User: A cysteine in a loop, just ahead of a helix bearing histidine and lysine, marks this site on glutaredoxin from Atlauavirus. How does an antibody Fv meet it?

Target: MYTLYSKLNCSHCKAIENVFDLKNIPYTKKTLGLDFTKVEFMEQFGRTTFPRVVSNEGVVLGGASETVKILKEQGIL

Starting Fv: VH: QVQLVQSGAEVKKPGASVKVSCKVSGYTLSDYNIHWVRQAPGKGLEWMGGFYDFGPGPIYAQKFQGRVTMTEDTSTDTAYMELSSLRSEDTAVYYCATFVGNDDSDDDDAPWGQGTLVTVSS VL: QSVVTQPPSVSAAPGQKVTISCSGSSSDMEYLLISWYQQLPGTAPKLLIYDNSKRPSGIPDRFSGSKSGTSATLGITGLQTGDEADYYCGTLDILEGKHVFGGGTKLTVL

Backbone model:
């Protein structure tokens, strides 16, 4: 179970969503402007890019590239 | 309708720099991630770099790292690509472009600029 | 270091069907989202297909896209002389965080 911090018009966000959907990986998507503000994002993650992927345990995996690397290491990809 | 309108053709000598502009109209620049793609005569499309959401700056293709600078001016809704230390191999049409990233649209619009020919010759 | 490769050319007669392939060199292709672009002579590229198989508004349904395994395919039916163009596949390489294009395929309608 992951939490995906996303926004509209975000190619990396779409890419990691597709990975999760394709591999039937359960996740919750939160969207900037609907589920959180830019200020809340910066307070939680600092000055960084979209997306951010967080595990069920609250560990920040990183963005799309870092998450894909982790999934490949786990043999899921 | 979003349109990307680029500056006019340029002729440069080797060793010079060129700066191409790309004005966003119909929407504001901050709503889009502008990328730059070039095409040498008779060749394919080559991604040079572009902006990503809320990052510290643009990401460049390794081939252009150190020679390219991409900037944006939100007050004029204009993106810029500057390529330095020009060589004859840099002769190409330079495009600004957007790429699809919207999850909610069945009818995505990913416009390209009309292209800017840059000719590098002595 | 091309993530995707295309044949350099294809040809078919008017009214026929043609397919253009976009092949990945690794299993990473399985999770990449493929776009297709048409570049008519002397013009900027235009989006034909995104997300492997979706068409933007204004693109006729005789253009289709699909992806299976490490290969994506652009299909064009009812070929017209106006379809003569260069066709590119493109994607976001998630691992590298960079956009890439195939080498392009020249379609000749004869």
């Amino acid at each position: 179970m992951y939490t995906l911090y996303s926004k509209l018009n975000c190619s990396h966000c779409k890419a990691i969503e597709n990975v999760f959907d394709l591999k039937n990986i359960p996740y919750t998507k939160k969207t900037l402007g609907l589920d959180f503000t830019k200020v809340e994002f910066m307070e939680q993650f600092g000055r960084t890019t979209f997306p951010r992927v967080v595990s069920n345990e609250g560990v920040v995996l990183g963005g799309a590239s870092e998450t894909v690397k982790i999934l490949k290491e786990q043999g899921i990809l | 309708q979003v349109q990307l309108v680029q500056s006019g053709a340029e002729v440069k000598k080797p060793g010079a720099s060129v700066k191409v502009s790309c004005k966003v109209s119909g929407y504001t620049l901050s709503d889009y991630n502008i990328h730059w793609v070039r095409q040498a005569p008779g060749k394919g499309l080559e991604w040079m770099g572009g902006f990503y959401d809320f990052g510290p700056g643009p990401i460049y293709a390794q081939k252009f790292q150190g020679r390219v600078t991409m900037t944006e001016d939100t007050s004029t809704d204009t993106a810029y690509m500057e390529l330095s230390s020009l060589r004859s191999e840099d002769t190409a049409v330079y495009y600004c472009a957007t790429f699809v990233g919207n999850d909610d649209s069945d009818d995505d619009d990913a416009p390209w600029g009309q292209g800017t020919l840059v000719t590098v010759s002595s | 270091q091309s993530v995707v490769t295309q044949p350099p050319s294809v040809s078919a007669a008017p009214g026929q069907k043609v397919t253009i392939s976009c092949s990945g060199s690794s299993s990473d292709m399985e999770y990449l989202l493929i776009s297709w672009y048409q570049q008519l002579p002397g013009t900027a590229p235009k989006l034909l297909i995104y997300d492997n198989s979706k068409r933007p508004s204004g693109i006729p349904d005789r253009f289709s896209g699909s992806k299976s395994g490490t290969s994506a395919t652009l299909g064009i039916t009812g070929l017209q002389t106006g379809d003569e163009a260069d066709y590119y596949c493109g994607t976001l390489d998630i691992l590298e965080g960079k956009h890439v294009f195939g080498g392009g395929t020249k379609l000749t309608v004869l």

Expert: All structures and outcomes here are computed predictions, with no experiment to confirm them. Numbering runs sequentially along each chain. The heavy chain meets the target's loops around Cys10 and Phe50. The light chain covers helices carrying target Ala15 and Val68, and forms salt bridges to target Lys14 and Lys72.

User: What does serine in place of light-chain Ile94 do to the strength of the complex?

Expert: It is predicted to weaken it greatly. In CDR-L3, isoleucine rests against target Ala15, Ala64 and Val68, whereas the mutant has no reliable placement. A small polar side chain probably cannot cover this hydrophobic patch. The starting Fv remains the working design.

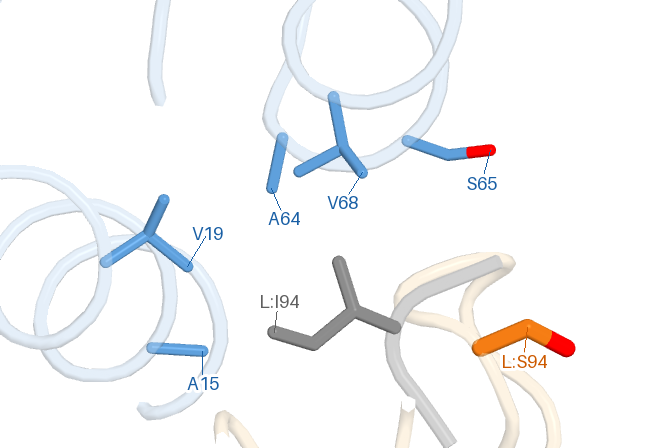
Serine in place of light-chain Ile94 near target Ala15, Ala64 and Val68, with the old side chain gray, the new one orange and target residues blue. Each close-up shows one of several predicted models, with close polar atoms joined by dashes; only those that persist from model to model count as bonds in the text.

User: Does a mutant with alanine for heavy-chain Asp103, asparagine for light-chain Leu33 and valine for light-chain Ile94 bind more tightly?

Expert: No, predicted binding is weaker, so it is dropped. Alanine gains contact with target Lys14, while asparagine trades packing against target Lys14 and Asn18 for a hydrogen bond to the latter. Of isoleucine's three partners, valine keeps only Ala64. Reduced nonpolar contact may be the cost, though no single change can be blamed.

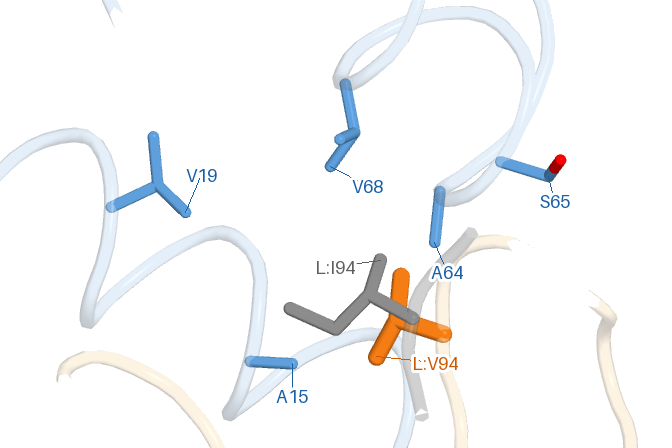
Valine in place of light-chain Ile94, near target Ala15, Ala64 and Val68.

User: Does tryptophan in place of both heavy-chain Asp103 and light-chain Ile94 disrupt association?

Expert: Yes, modelled association is severely disrupted, and neither is kept. The aspartate has no stable contact to lose, but isoleucine's patch may not accommodate a bulky indole. With no dependable structure for the mutant, that remains a guess.

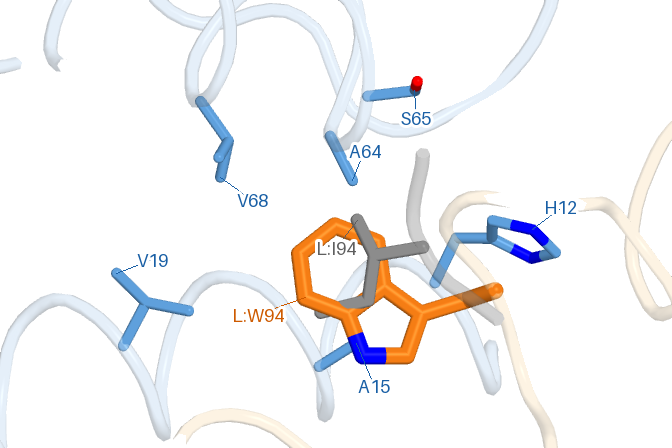
Tryptophan in place of light-chain Ile94, near target His12, Ala15 and Val68.

User: Are tyrosine for heavy-chain Phe54, glutamate for heavy-chain Asp103 and phenylalanine for light-chain Leu92 likely to be harmful?

Expert: Yes, the set is predicted to harm binding and is discarded. Heavy-chain Phe54, in CDR-H2, lies against target Leu32, Lys38 and Phe50, while tyrosine retains only Phe50. Glutamate reaches target Lys14, and light-chain position 92 shifts from target Ser11 and His12 to His12 and Ala15. The lost packing may outweigh these gains.

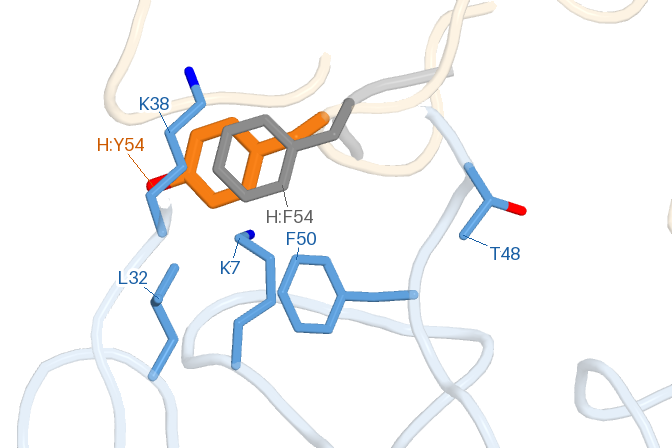
Tyrosine in place of heavy-chain Phe54, near target Leu32, Lys38 and Phe50.

User: Do methionine in place of heavy-chain Asp53 and leucine in place of heavy-chain Asp103 make the antibody stickier?

Expert: No, it is computed to be less sticky, so the working design stands. Heavy-chain Asp53 contacts target Cys10 and forms a salt bridge with target Lys7. Methionine only grazes that lysine, and leucine only brushes target Lys14. Losing the charge pair is a plausible cause.

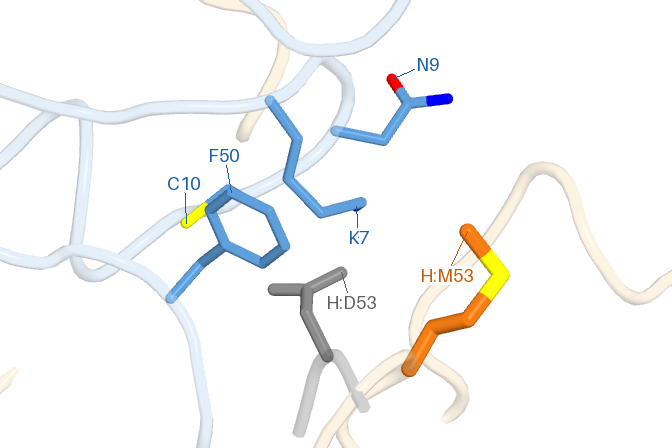
Methionine in place of heavy-chain Asp53, near target Lys7 and Cys10.

User: Say whether isoleucine for heavy-chain Phe54, with valine for light-chain Leu92, hurts or helps.

Expert: The pair hurts predicted binding and is set aside. Isoleucine keeps target Lys38 and Phe50 and exchanges Leu32 for Phe41, while valine still meets target Ser11 and His12. Light-chain Tyr31 leaves target Val68, but hydrogen bonds appear elsewhere, so the contacts do not clearly explain the result.

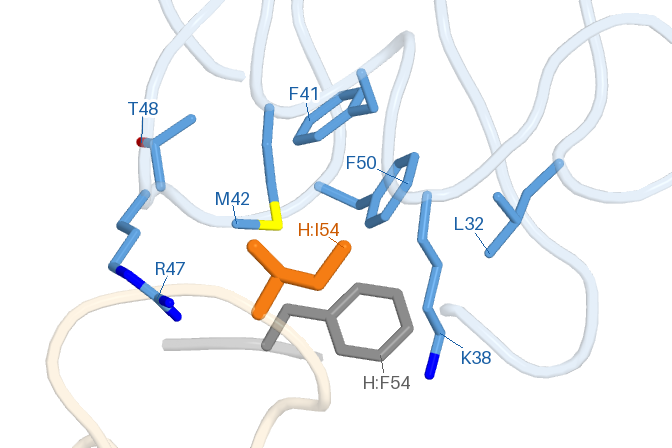
Isoleucine in place of heavy-chain Phe54, near target Lys38, Phe41 and Phe50.

User: What does threonine in place of light-chain Leu92 do to the complex?

Expert: It weakens the modelled complex greatly, so leucine stays. Leucine sits against target Ser11 and His12, and threonine reaches only His12. A shorter, more polar side chain may cover this helix end poorly, although the visible loss is small for such an effect.

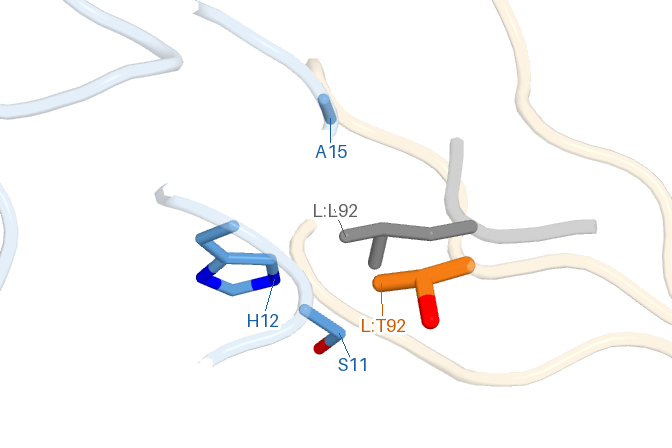
Threonine in place of light-chain Leu92, near target Ser11, His12 and Ala15.

User: Is binding tighter with aspartate in place of heavy-chain Tyr52 and threonine in place of heavy-chain Val100?

Expert: Yes, it is predicted to be tighter, and this mutant becomes the working design. Aspartate gives up most of tyrosine's contact with target His12. In CDR-H3, threonine settles against target Asn9, where valine only skimmed Ser11 and Lys14. Heavy-chain Asp53 also gains a hydrogen bond between its backbone and that of target Phe50. The loops may seat better, but the credit cannot be divided.

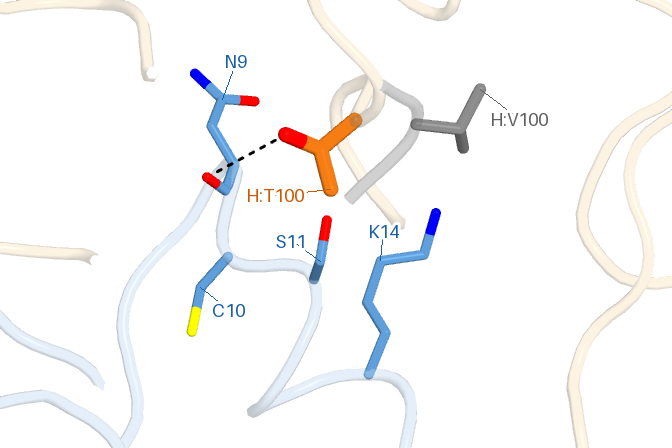
Threonine in place of heavy-chain Val100, near target Asn9, Cys10 and Ser11.

User: Do tyrosine for heavy-chain Phe54, arginine for light-chain Tyr31 and proline for light-chain Leu33 disrupt association?

Expert: Yes, severely in the prediction, which yields no trustworthy arrangement. None is kept. In the working design, the phenylalanine only brushes target Thr49 and Phe50. In CDR-L1, however, Tyr31 covers target Val19, Val68 and Leu77, and light-chain Leu33 meets target Lys14 and Asn18. Arginine may suit that nonpolar surface poorly, and proline may distort the loop.

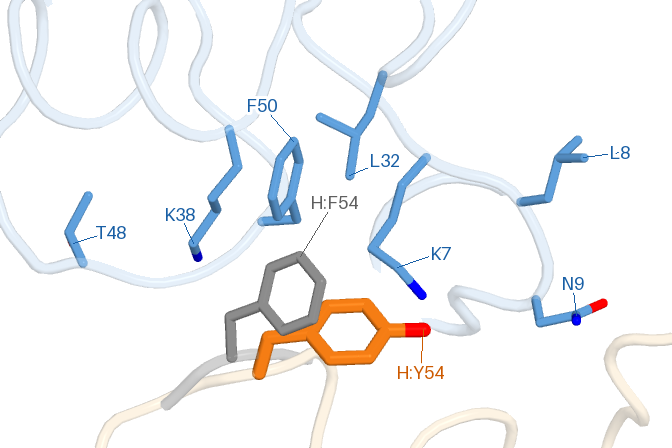
Tyrosine in place of heavy-chain Phe54, overlaid on the earlier design's pose near target Lys38 and Phe50.

User: Are aspartate for heavy-chain Pro56, valine for heavy-chain Gly101 and aspartate for light-chain Gly97 likely to be harmful?

Expert: No, they are expected to benefit binding, and all three carry forward. The old residues make little or no contact. Now heavy-chain Asp56 forms a salt bridge with target Arg47, the valine makes a backbone hydrogen bond to target Lys14, and light-chain Asp97 hydrogen-bonds to target His12. Heavy-chain Thr100 adds a hydrogen bond to target Ser11. Together they probably match this basic, polar surface better.

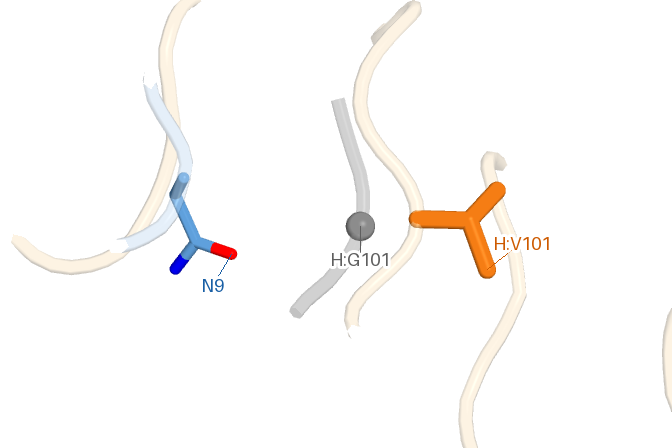
Valine in place of heavy-chain Gly101, near target Asn9.

User: Is the antibody stickier with phenylalanine for heavy-chain Asp103, glutamate for light-chain Asp28 and methionine for light-chain Leu33?

Expert: No, it is modelled as less sticky, and the changes are dropped. Glutamate keeps the charge yet loses the salt bridge to target Lys72, suggesting that length matters. Methionine holds target Asn18 but loses Lys14, and phenylalanine finds no lasting partner where aspartate grazed that lysine. Any of these could contribute.

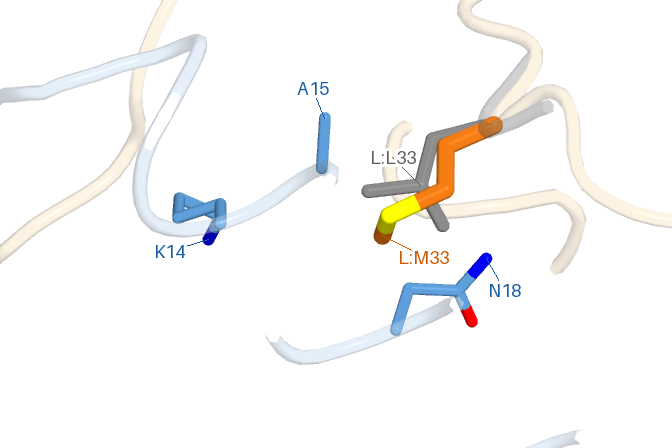
Methionine in place of light-chain Leu33, near target Lys14 and Asn18.

User: Does glycine in place of light-chain Asp28 hurt or help?

Expert: It hurts predicted binding, so aspartate stays. Glycine has no side chain to pair with target Lys72. Because this change comes alone, it is clearer evidence that the salt bridge is useful, though added loop flexibility could also matter.

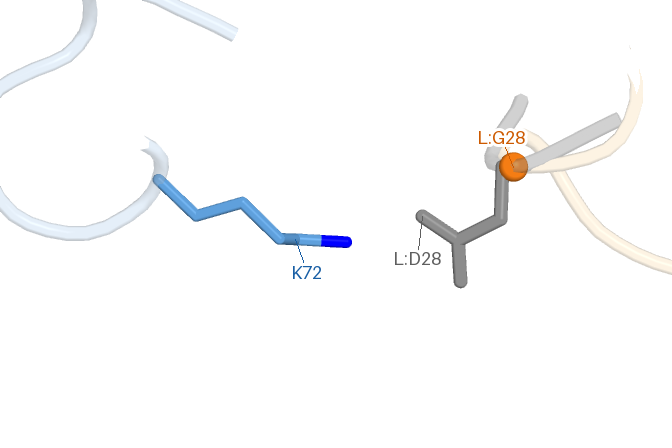
Glycine in place of light-chain Asp28, near target Lys72.

User: What do valine for heavy-chain Phe54, leucine for heavy-chain Phe99 and proline for light-chain Glu30 do to the complex?

Expert: They weaken the computed complex and are not kept. Valine meets target His12 instead of Phe50, and leucine loses a faint contact with target Ser11. Proline gives up a salt bridge to target Lys23 and merely skims Leu22. Lost aromatic packing and charge pairing are both plausible causes.

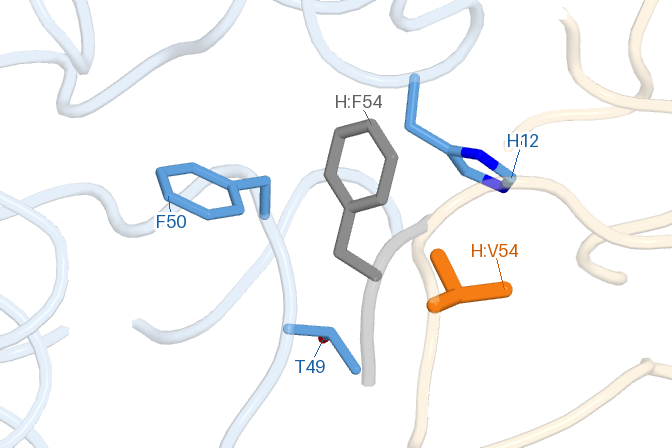
Valine in place of heavy-chain Phe54, with the old binder overlaid on the new pose near target His12, Thr49 and Phe50.

User: Does the mutant with phenylalanine in place of light-chain Leu95 bind more tightly?

Expert: Yes, predicted binding is tighter, and it becomes the working design. The ring keeps target Val68 and Lys72 and reaches Leu77 instead of Lys69. The backbone hydrogen bond to target Ser65 passes from this position to light-chain Ile94. That isoleucine and light-chain Tyr31 give up some contacts, but the larger ring probably fills the hydrophobic surface better.

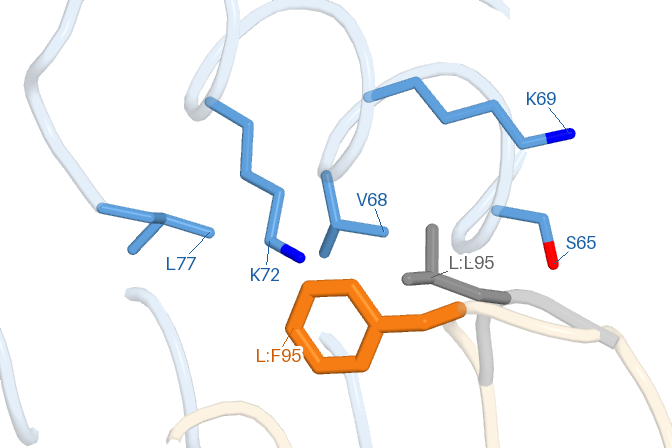
Phenylalanine in place of light-chain Leu95, near target Val68, Lys72 and Leu77.

User: Do proline for heavy-chain Phe99, glutamine for heavy-chain Asp104 and alanine for light-chain Leu33 disrupt association?

Expert: Yes, predicted association suffers greatly, so the working design stands. Glutamine contacts target Leu8 more fully, but alanine loses target Lys14 and Asn18, and proline loses a slight touch on Ser11. Heavy-chain Thr100 also loses target Asn9, Cys10 and Ser11, perhaps because the neighbouring proline reshapes CDR-H3.

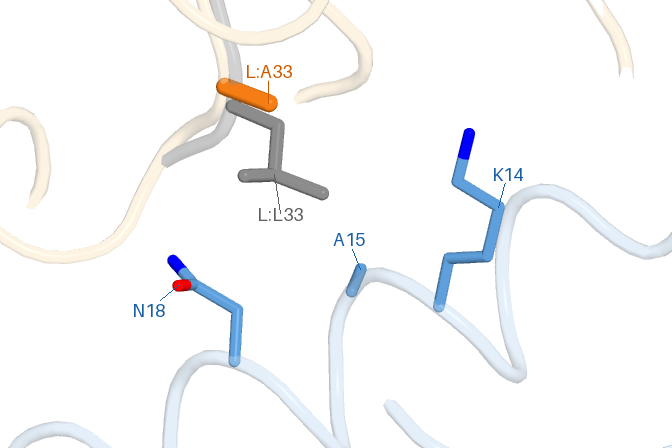
Alanine in place of light-chain Leu33, near target Lys14, Ala15 and Asn18.

User: Which design is best overall?

Expert: The working design, which is predicted to bind far better than the start. It carries heavy-chain Asp52, Asp56, Thr100 and Val101, with light-chain Phe95 and Asp97.

Final Fv: VH: QVQLVQSGAEVKKPGASVKVSCKVSGYTLSDYNIHWVRQAPGKGLEWMGGFDDFGDGPIYAQKFQGRVTMTEDTSTDTAYMELSSLRSEDTAVYYCATFTVNDDSDDDDAPWGQGTLVTVSS VL: QSVVTQPPSVSAAPGQKVTISCSGSSSDMEYLLISWYQQLPGTAPKLLIYDNSKRPSGIPDRFSGSKSGTSATLGITGLQTGDEADYYCGTLDIFEDKHVFGGGTKLTVL

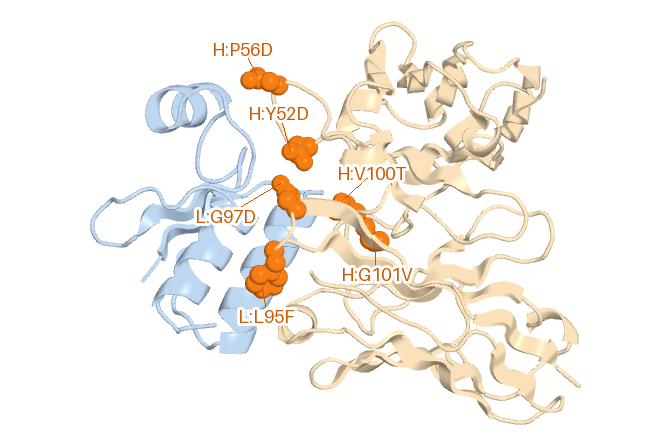
The whole final complex, with the target pale blue, the binder pale orange and side chains that differ from the start as orange spheres.

User: What does this target want from a binder?

Expert: The predictions favor nonpolar side chains on its helices: light-chain Leu92 against target Ser11 and His12, light-chain Ile94 against target Ala15 and Val68, and light-chain Phe95 reaching target Leu77. They also favor light-chain Asp28 opposite target Lys72. Single changes support each of these.

Evidence from combined changes is less direct. It favors acids at heavy-chain 53 and 56 and light-chain 97, facing target Lys7, Arg47 and His12 respectively. It also favors heavy-chain Thr100 beside the cysteine loop, heavy-chain Phe54 against target Phe50, and light-chain Tyr31 and Leu33 around target Asn18.

The predictions argue against small polar residues at light-chain 92 or 94 and against breaking salt bridges. More tentatively, they disfavor tryptophan at light-chain 94 and new prolines in the binding loops.